The target was a lipoprotein from Moraxellaceae, possibly a single domain of it.

Target sequence: MKILKSTIVIITTGLLIAGCQHLSTRTLNFTEQNPSTPLNWISQNAGSAQQKQALLQVNRAQQRIKQLDFSNNTQWFEITKENQVANHCAMTTGITLDQINALTALNFQRQQDMQILARYSQDSPRIKLDINSINCHLS

Starting minibinder sequence: SDEEEKAIIAQQRDLLSQLKAAMASDDDEDDEAKQRRIDYLFAALWNKLQQYPSDGGPDIRRQLAEAVQ

Predicted complex (target, then binder):
């Protein structure tokens, strides 16, 4: 049985609220079937070479958040911009926000990781991304 | 537009509500499934908070930080 990536697609739990039930099923499908590393998830879920490269850039940007020195404002600004650009570029290849959420959940599973993200979101620089100036460099 | 920003903020509040409900849930689901759902909802809210330039989310961001302490 191929348990690693396609097992347990349909789990019905809890209250019958269509949105919640649908989200729970998709959440379990994305994370329960493949608890491996983010890189393995990317290899299994990218539908094209462009999608794979874009997801690798999202993943790199997320790893930089884990290494952020919160006292270094220049680094913080650069990492924030890198994350916004990577997410935008991934979506231009057809990657959905739900897929970015799944990758994020794989990268930040531990309490310490979630605390890093929460602190990041409270104080991160606000950057208005100029979509027209972004060069995604995807082949 | 202003309507798109309002919709984004409403989605953030809805995700926060879902996250809090998942954390408080006492369903019969196992602990690993509950944690995976929490992880996904947390990631979804966090990514949604990154999408807009307005400051409509400062309270939501504080509540997110409190939820993970």
């Amino acid at each position: 049985m191929k348990i690693l990536k396609s097992t347990i697609v349909i789990i019905t739990t809890g209250l019958l609220i269509a949105g919640c039930q649908h989200l729970s099923t998709r959440t379990l499908n994305f994370t329960e079937q493949n608890p491996s590393t983010p890189l393995n998830w990317i290899s299994q879920n990218a539908g094209s070479a462009q999608q794979k490269q874009a997801l690798l850039q999202v993943n790199r940007a997320q790893q930089r958040i884990k290494q952020l020195d919160f006292s270094n404002n220049t680094q913080w600004f650069e990492i924030t911009k890198e994350n916004q650009v990577a997410n935008h570029c991934a979506m231009t290849t057809g990657i959905t926000l739900d897929q970015i959420n799944a990758l994020t959940a794989l990268n930040f599973q531990r309490q310490q990781d979630m605390q890093i993200l929460a602190r990041y979101s409270q104080d991160s620089p606000r950057i208005k991304l100029d979509i027209n100036s972004i060069n995604c460099h995807l082949s | 537009s202003d309507e798109e920003e309002k919709a984004i903020i409403a989605q953030q509040r809805d995700l926060l509500s879902q996250l809090k409900a998942a954390m408080a849930s006492d369903d019969d689901e196992d602990d690993e499934a509950k944690q995976r759902r929490i992880d996904y909802l947390f990631a979804a809210l966090w990514n949604k908070l990154q999408q807009y330039p307005s400051d409509g989310g400062p309270d939501i961001r504080r509540q997110l930080a409190e939820a993970v302490q």

All structures and binding effects described here were predicted by computation, and none was measured.

The first variant changed the starting binder by R37S+A43Y+D55Q. Binder A43, in helix 2, had rested against target N101, T104 and A105; D55 had grazed target R126, and R37 had no stable partner. The changes left the predicted hold on the target much looser. Y43 reached target F108, M114 and L117, but the binder moved, and its Y40 lost target D98, N101 and A102. The ring may have been too large for the space alanine had filled.

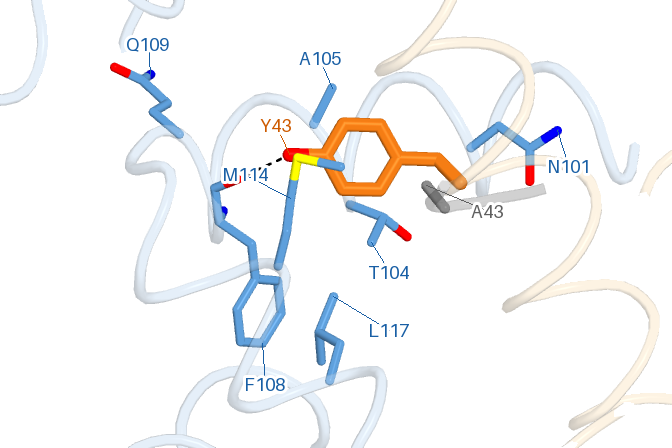
A43Y near target N101, T104, A105, F108, M114 and L117, with the old side chain gray, the new one orange and target residues blue. These views use one predicted model apiece and draw its polar contacts as dashes; the text counts only contacts that most of the models share.

The starting design, still the incumbent, next received D27E+F42I+V68H. F42 had lain against target M114 and L117, while V68, in helix 3, had touched target M114 and Q115 and made backbone hydrogen bonds to Q111 and Q115. Loop residue D27 had no lasting contact. The computed verdict was strongly destabilizing for binding. The variant could not be placed reliably, so any explanation was tentative, but both nonpolar contacts with M114 had been altered at once.

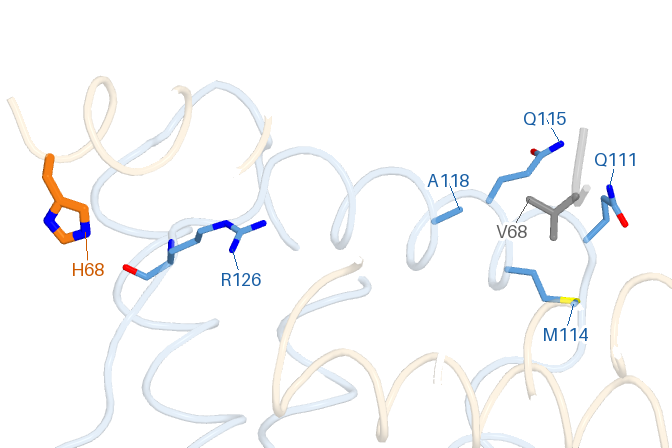
V68H near target Q111, M114 and Q115, with the variant laid onto the earlier design's pose.

Y40H+N47Q altered the polar contacts of helix 2. Y40 had hydrogen-bonded to target D98 and leaned on N101 and A102, and N47 had hydrogen-bonded to target N101 and T104. The predicted change in binding was a large decrease. In a shifted pose, H40 turned to target T27, L28 and F30, while Q47 bonded to N87 and T104. Histidine plausibly lacked the reach for D98, and the longer amide may have fitted N101 less well.

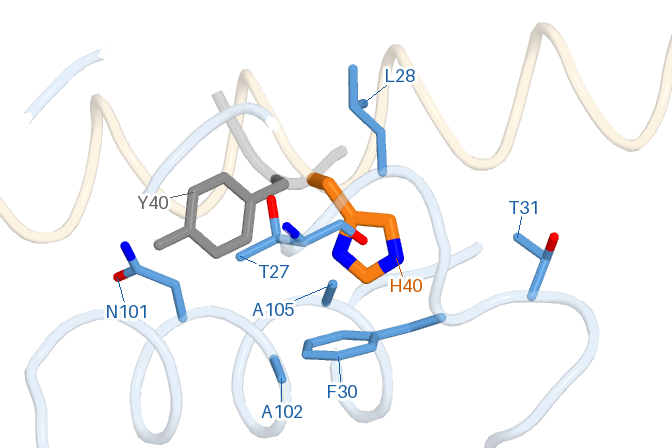
Y40H with target T27, L28, F30, N101 and A102.

In Y52Q+V68W, loop residue Y52 had no persistent partner, and V68 had sat against target M114 and Q115. The resulting binder was modelled as far looser than the incumbent. W68 extended to target A118, but the backbone bonds at this position disappeared, as did the bond from binder W46 to the backbone of target L117. The bulky indole may have displaced the binder.

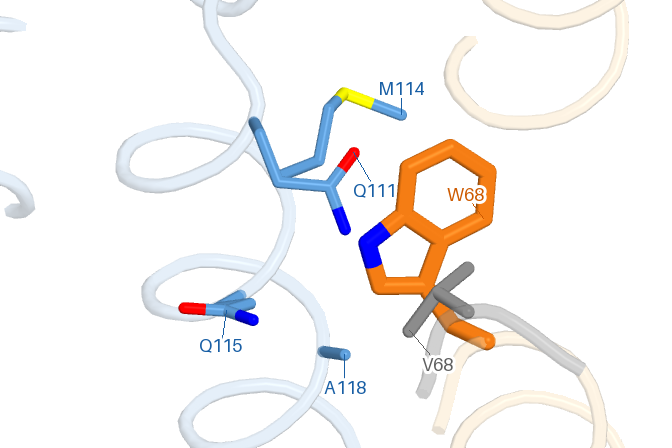
V68W beside target Q111, M114, Q115 and A118.

Q51I+R61T+V68N replaced Q51, which had brushed target L97; R61, which had rested on target S121 and Q122; and V68, next to target M114 and Q115. Next to the incumbent, this variant was predicted to bind worse. I51 met target N87 and M91, and T61 kept arginine's neighbors. N68 bonded to the backbone of M114, but the pose moved and the bonds to Q111 and Q115 were lost, again suggesting that valine helped seat helix 3.

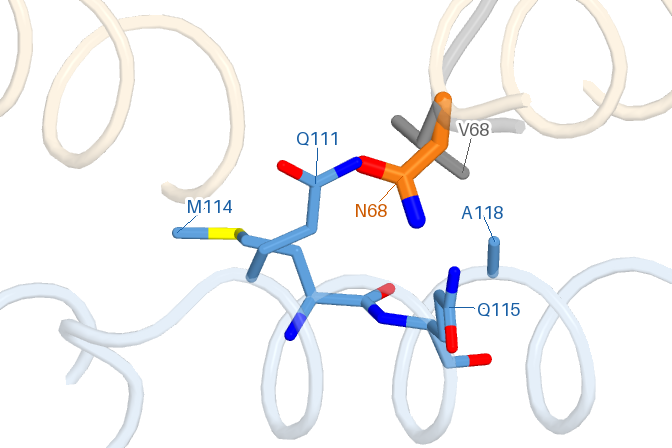
V68N among target Q111, M114, Q115 and A118.

The next changes were F42L+A43P+Q69E. F42 had contacted target M114 and L117, A43 had faced target N101, T104 and A105, and terminal Q69 had lightly touched target Q111 and Q115. Their computed effect was to weaken binding greatly. No dependable pose emerged. Proline lacks the backbone NH needed within a helix and may have distorted helix 2, although the loss of the aromatic ring could also have mattered.

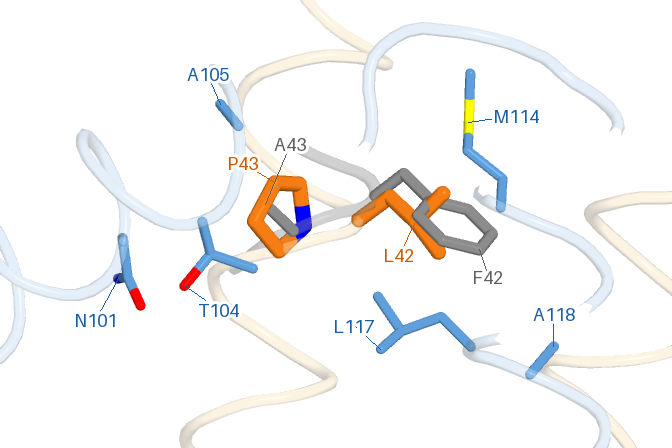
A43P and F42L near target N101, T104, A105, M114 and L117.

D39W+A43T+R61P replaced D39, at the fringe of target A105, Q109 and M114; A43, against target N101, T104 and A105; and R61, against target S121 and Q122. The modelled grip became much looser. W39 lay on Q109 and M114 and P61 retained Q122, but T43 only skimmed N101, and binder Y40 again lost its partners. Even threonine may have been too large at 43, though proline in helix 3 was another possible cause.

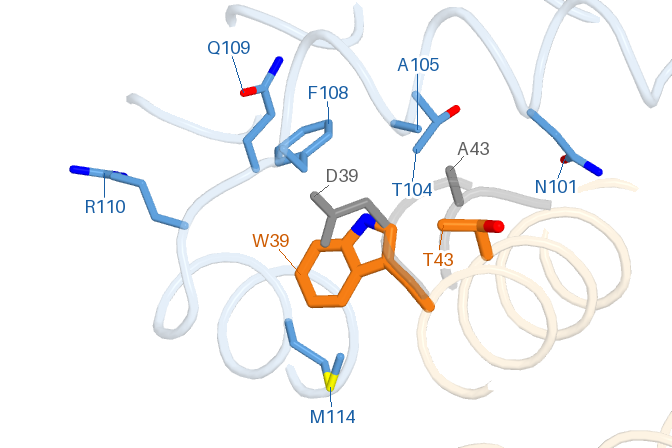
D39W and A43T with target N101, T104, A105, Q109 and M114.

In A44Y+K48Y, A44 had abutted target N101, and K48 had made glancing contact with target L97. The pair was predicted to be strongly destabilizing for binding. The complex had no trustworthy arrangement from which to read contacts. Two large rings on this face may have kept helix 2 from approaching the target.

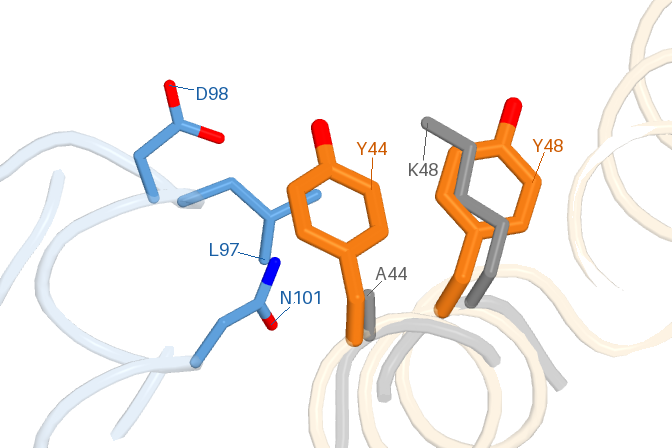
A44Y and K48Y near target L97, D98 and N101, with the variant laid onto the earlier design's pose.

F42Y+L64I+V68L made conservative changes near one patch. F42 had touched target M114 and L117, L64 had grazed A118 and S121, and V68 had engaged Q111, M114 and Q115. Computed binding decreased. Y42 bonded to the backbone of target L117 and A118, while binder W46 lost its bond to L117. I64 lost contact, and L68 touched only A118. The added hydroxyl apparently did not compensate for the disturbed fit around it.

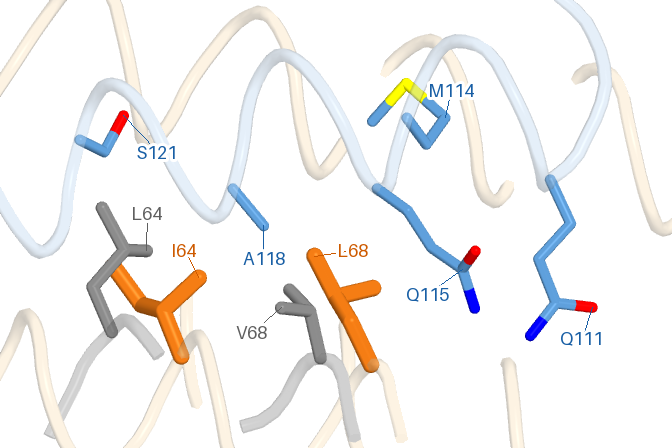
V68L and L64I near target M114, Q115, A118 and S121.

D31A+A67V changed one residue in helix 2 and one in helix 3, neither in regular contact with the target. The result was predicted to be a tighter binder and became the incumbent. Neither new side chain engaged the target; binder D39 settled against target M114, and A65 left target Q122. These contacts did not explain the gain, though alanine's greater helix propensity than aspartate's might have contributed.

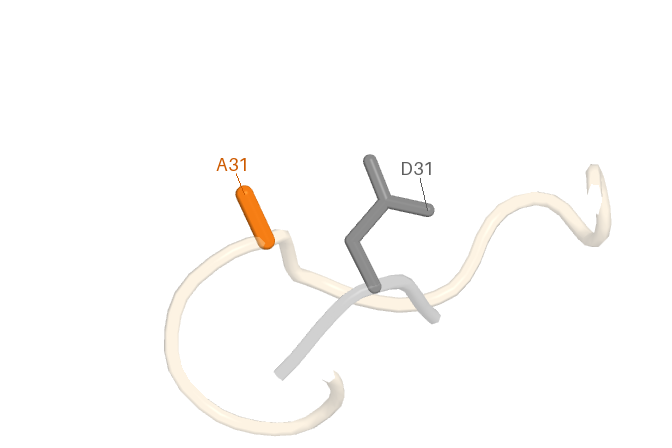
D31A, with no target residue close enough to be drawn.

S17A+D39R was applied to this new incumbent, in which S17, in helix 1, had no target partner and D39 touched target M114. The variant was expected to bind about equally well and was not retained. R39 lay against target Q109 instead, apparently an even exchange, while A17 remained uninvolved.

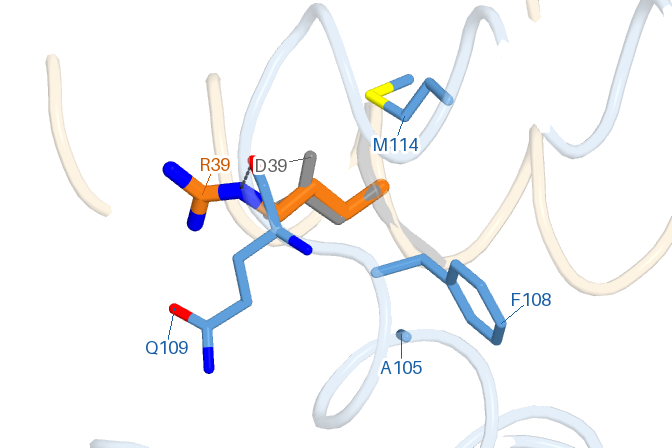
D39R near target A105, F108, Q109 and M114.

In D27G+D39R+P58D, D39 had touched target M114, whereas D27 and helix 3 residue P58 had no sustained contacts. The changes were predicted to strengthen binding, and all were carried forward. R39 again met Q109, and D58 took over a salt bridge to target R126 that binder D55 had made in the incumbent. As the pose adjusted, binder Q50 and Q51 bonded to target Q84, and F42 reached A118. Since D39R had been neutral alongside S17A, a better-placed negative charge was a plausible cause, but it could not be separated from the removal of proline or the loop glycine.

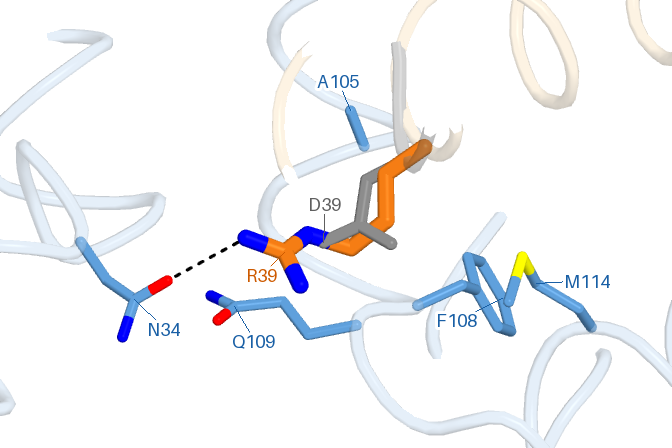
D39R with target N34, A105, F108, Q109 and M114.

K20I+K34R+W46F followed. W46 had nestled against target I65, L117 and Y120 and bonded to the L117 backbone; neither lysine had a steady partner. The predicted hold stayed about as it was, and the incumbent remained. F46 gave up I65 and the hydrogen bond but touched L117, Y120 and S121, while binder Q50 bonded to target Y120. Aromatic packing thus seemed more important here than the indole NH.

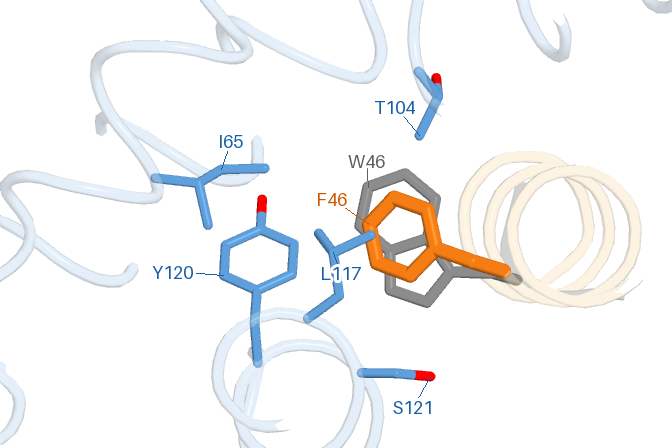
W46F among target I65, T104, L117, Y120 and S121.

Q51Y+Q69S replaced Q51, which had been hydrogen-bonded to target N87 and the Q84 backbone, and Q69, which had skirted target Q111 and Q115. The computed verdict was roughly neutral for binding, and the incumbent stood. Y51 kept a bond to N87 and spread over target I11, L15, M91 and L97, but the binder shifted away from Q84. New nonpolar contact may have balanced the lost polar bonds.

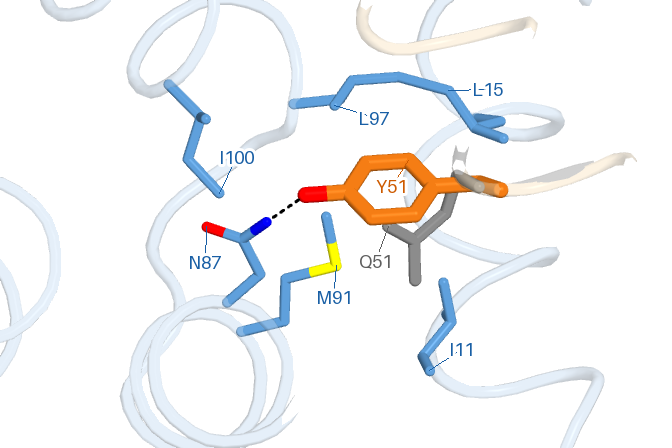
Q51Y near target I11, L15, N87, M91 and L97, with the old binder laid onto the new pose.

A43N+W46F+Q51Y changed three helix 2 residues: A43, facing target N101, T104 and A105; W46, against I65, L117 and Y120; and Q51, bonded to Q84 and N87. Predicted binding fell sharply. N43 kept only T104, Y51 touched only M91, and binder Y40 once more lost D98, N101 and A102. W46F and Q51Y had each been tolerated in separate variants, which pointed to crowding at 43, although an unfavorable combination was not excluded.

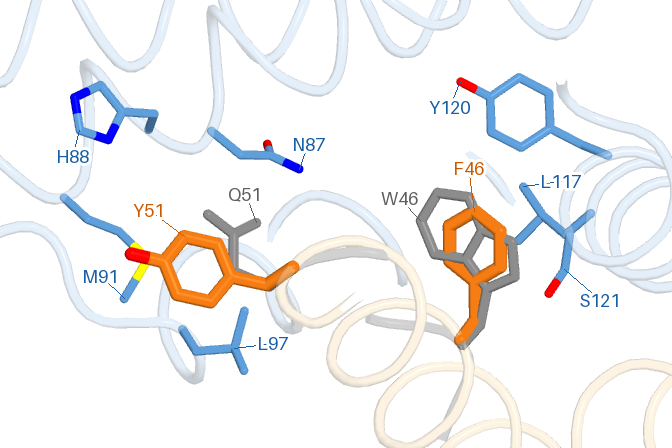
W46F and Q51Y near target N87, M91, L117, Y120 and S121, with the old binder laid onto the new pose.

In R36E+L64G, R36 had no consistent partner in the incumbent, and L64 had just reached target A118. The resulting binder was modelled as looser. E36 grazed target Q21 and G64 made no contact; in the altered pose, binder W46 lost its bond to target L117, and Q50 and Q51 lost theirs to Q84. Both replacements tried at 64 accompanied weaker predictions, so leucine may have supported helix 3, though the charge reversal at 36 could also have contributed.

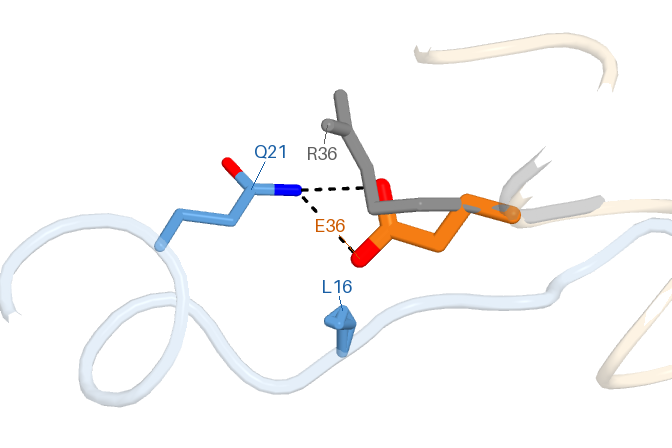
R36E near target L16 and Q21, with the old binder laid onto the new pose.

The best design overall carried D27G+D31A+D39R+P58D+A67V. It was predicted to bind better than the starting design, with a confidently modelled interface.

Final sequence: SDEEEKAIIAQQRDLLSQLKAAMASDGDEDAEAKQRRIRYLFAALWNKLQQYPSDGGDDIRRQLAEVVQ

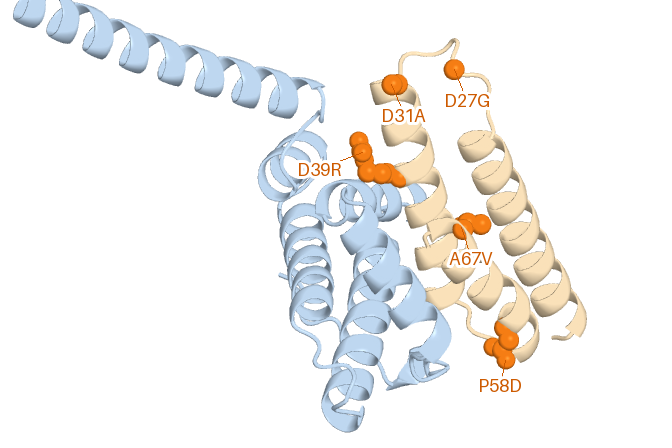
The whole final complex, with the target pale blue, the binder pale orange and side chains that differ from the start as orange spheres.

Taken together, the predictions favored a binder whose helix 2 lay close along the target, with small alanines at 43 and 44 facing target N101, Y40 reaching target D98, and N47 bonding to target N101 and T104. They favored aromatic side chains at binder positions 42 and 46 over the target surface formed by M114, L117 and Y120, with tryptophan or phenylalanine acceptable at 46. In helix 3, the preferred arrangement had a compact valine at 68 beside target M114 and Q115, leucine at 64, R61 against target S121 and Q122, and an aspartate at 58 paired with target R126. Position 39 accepted aspartate or arginine, and 51 glutamine or tyrosine. Because changes always came in groups, each preference remained an inference. The predictions argued against larger residues at 43 and 44, proline within the contacting helices, aliphatic replacements for F42, and larger or polar replacements for V68.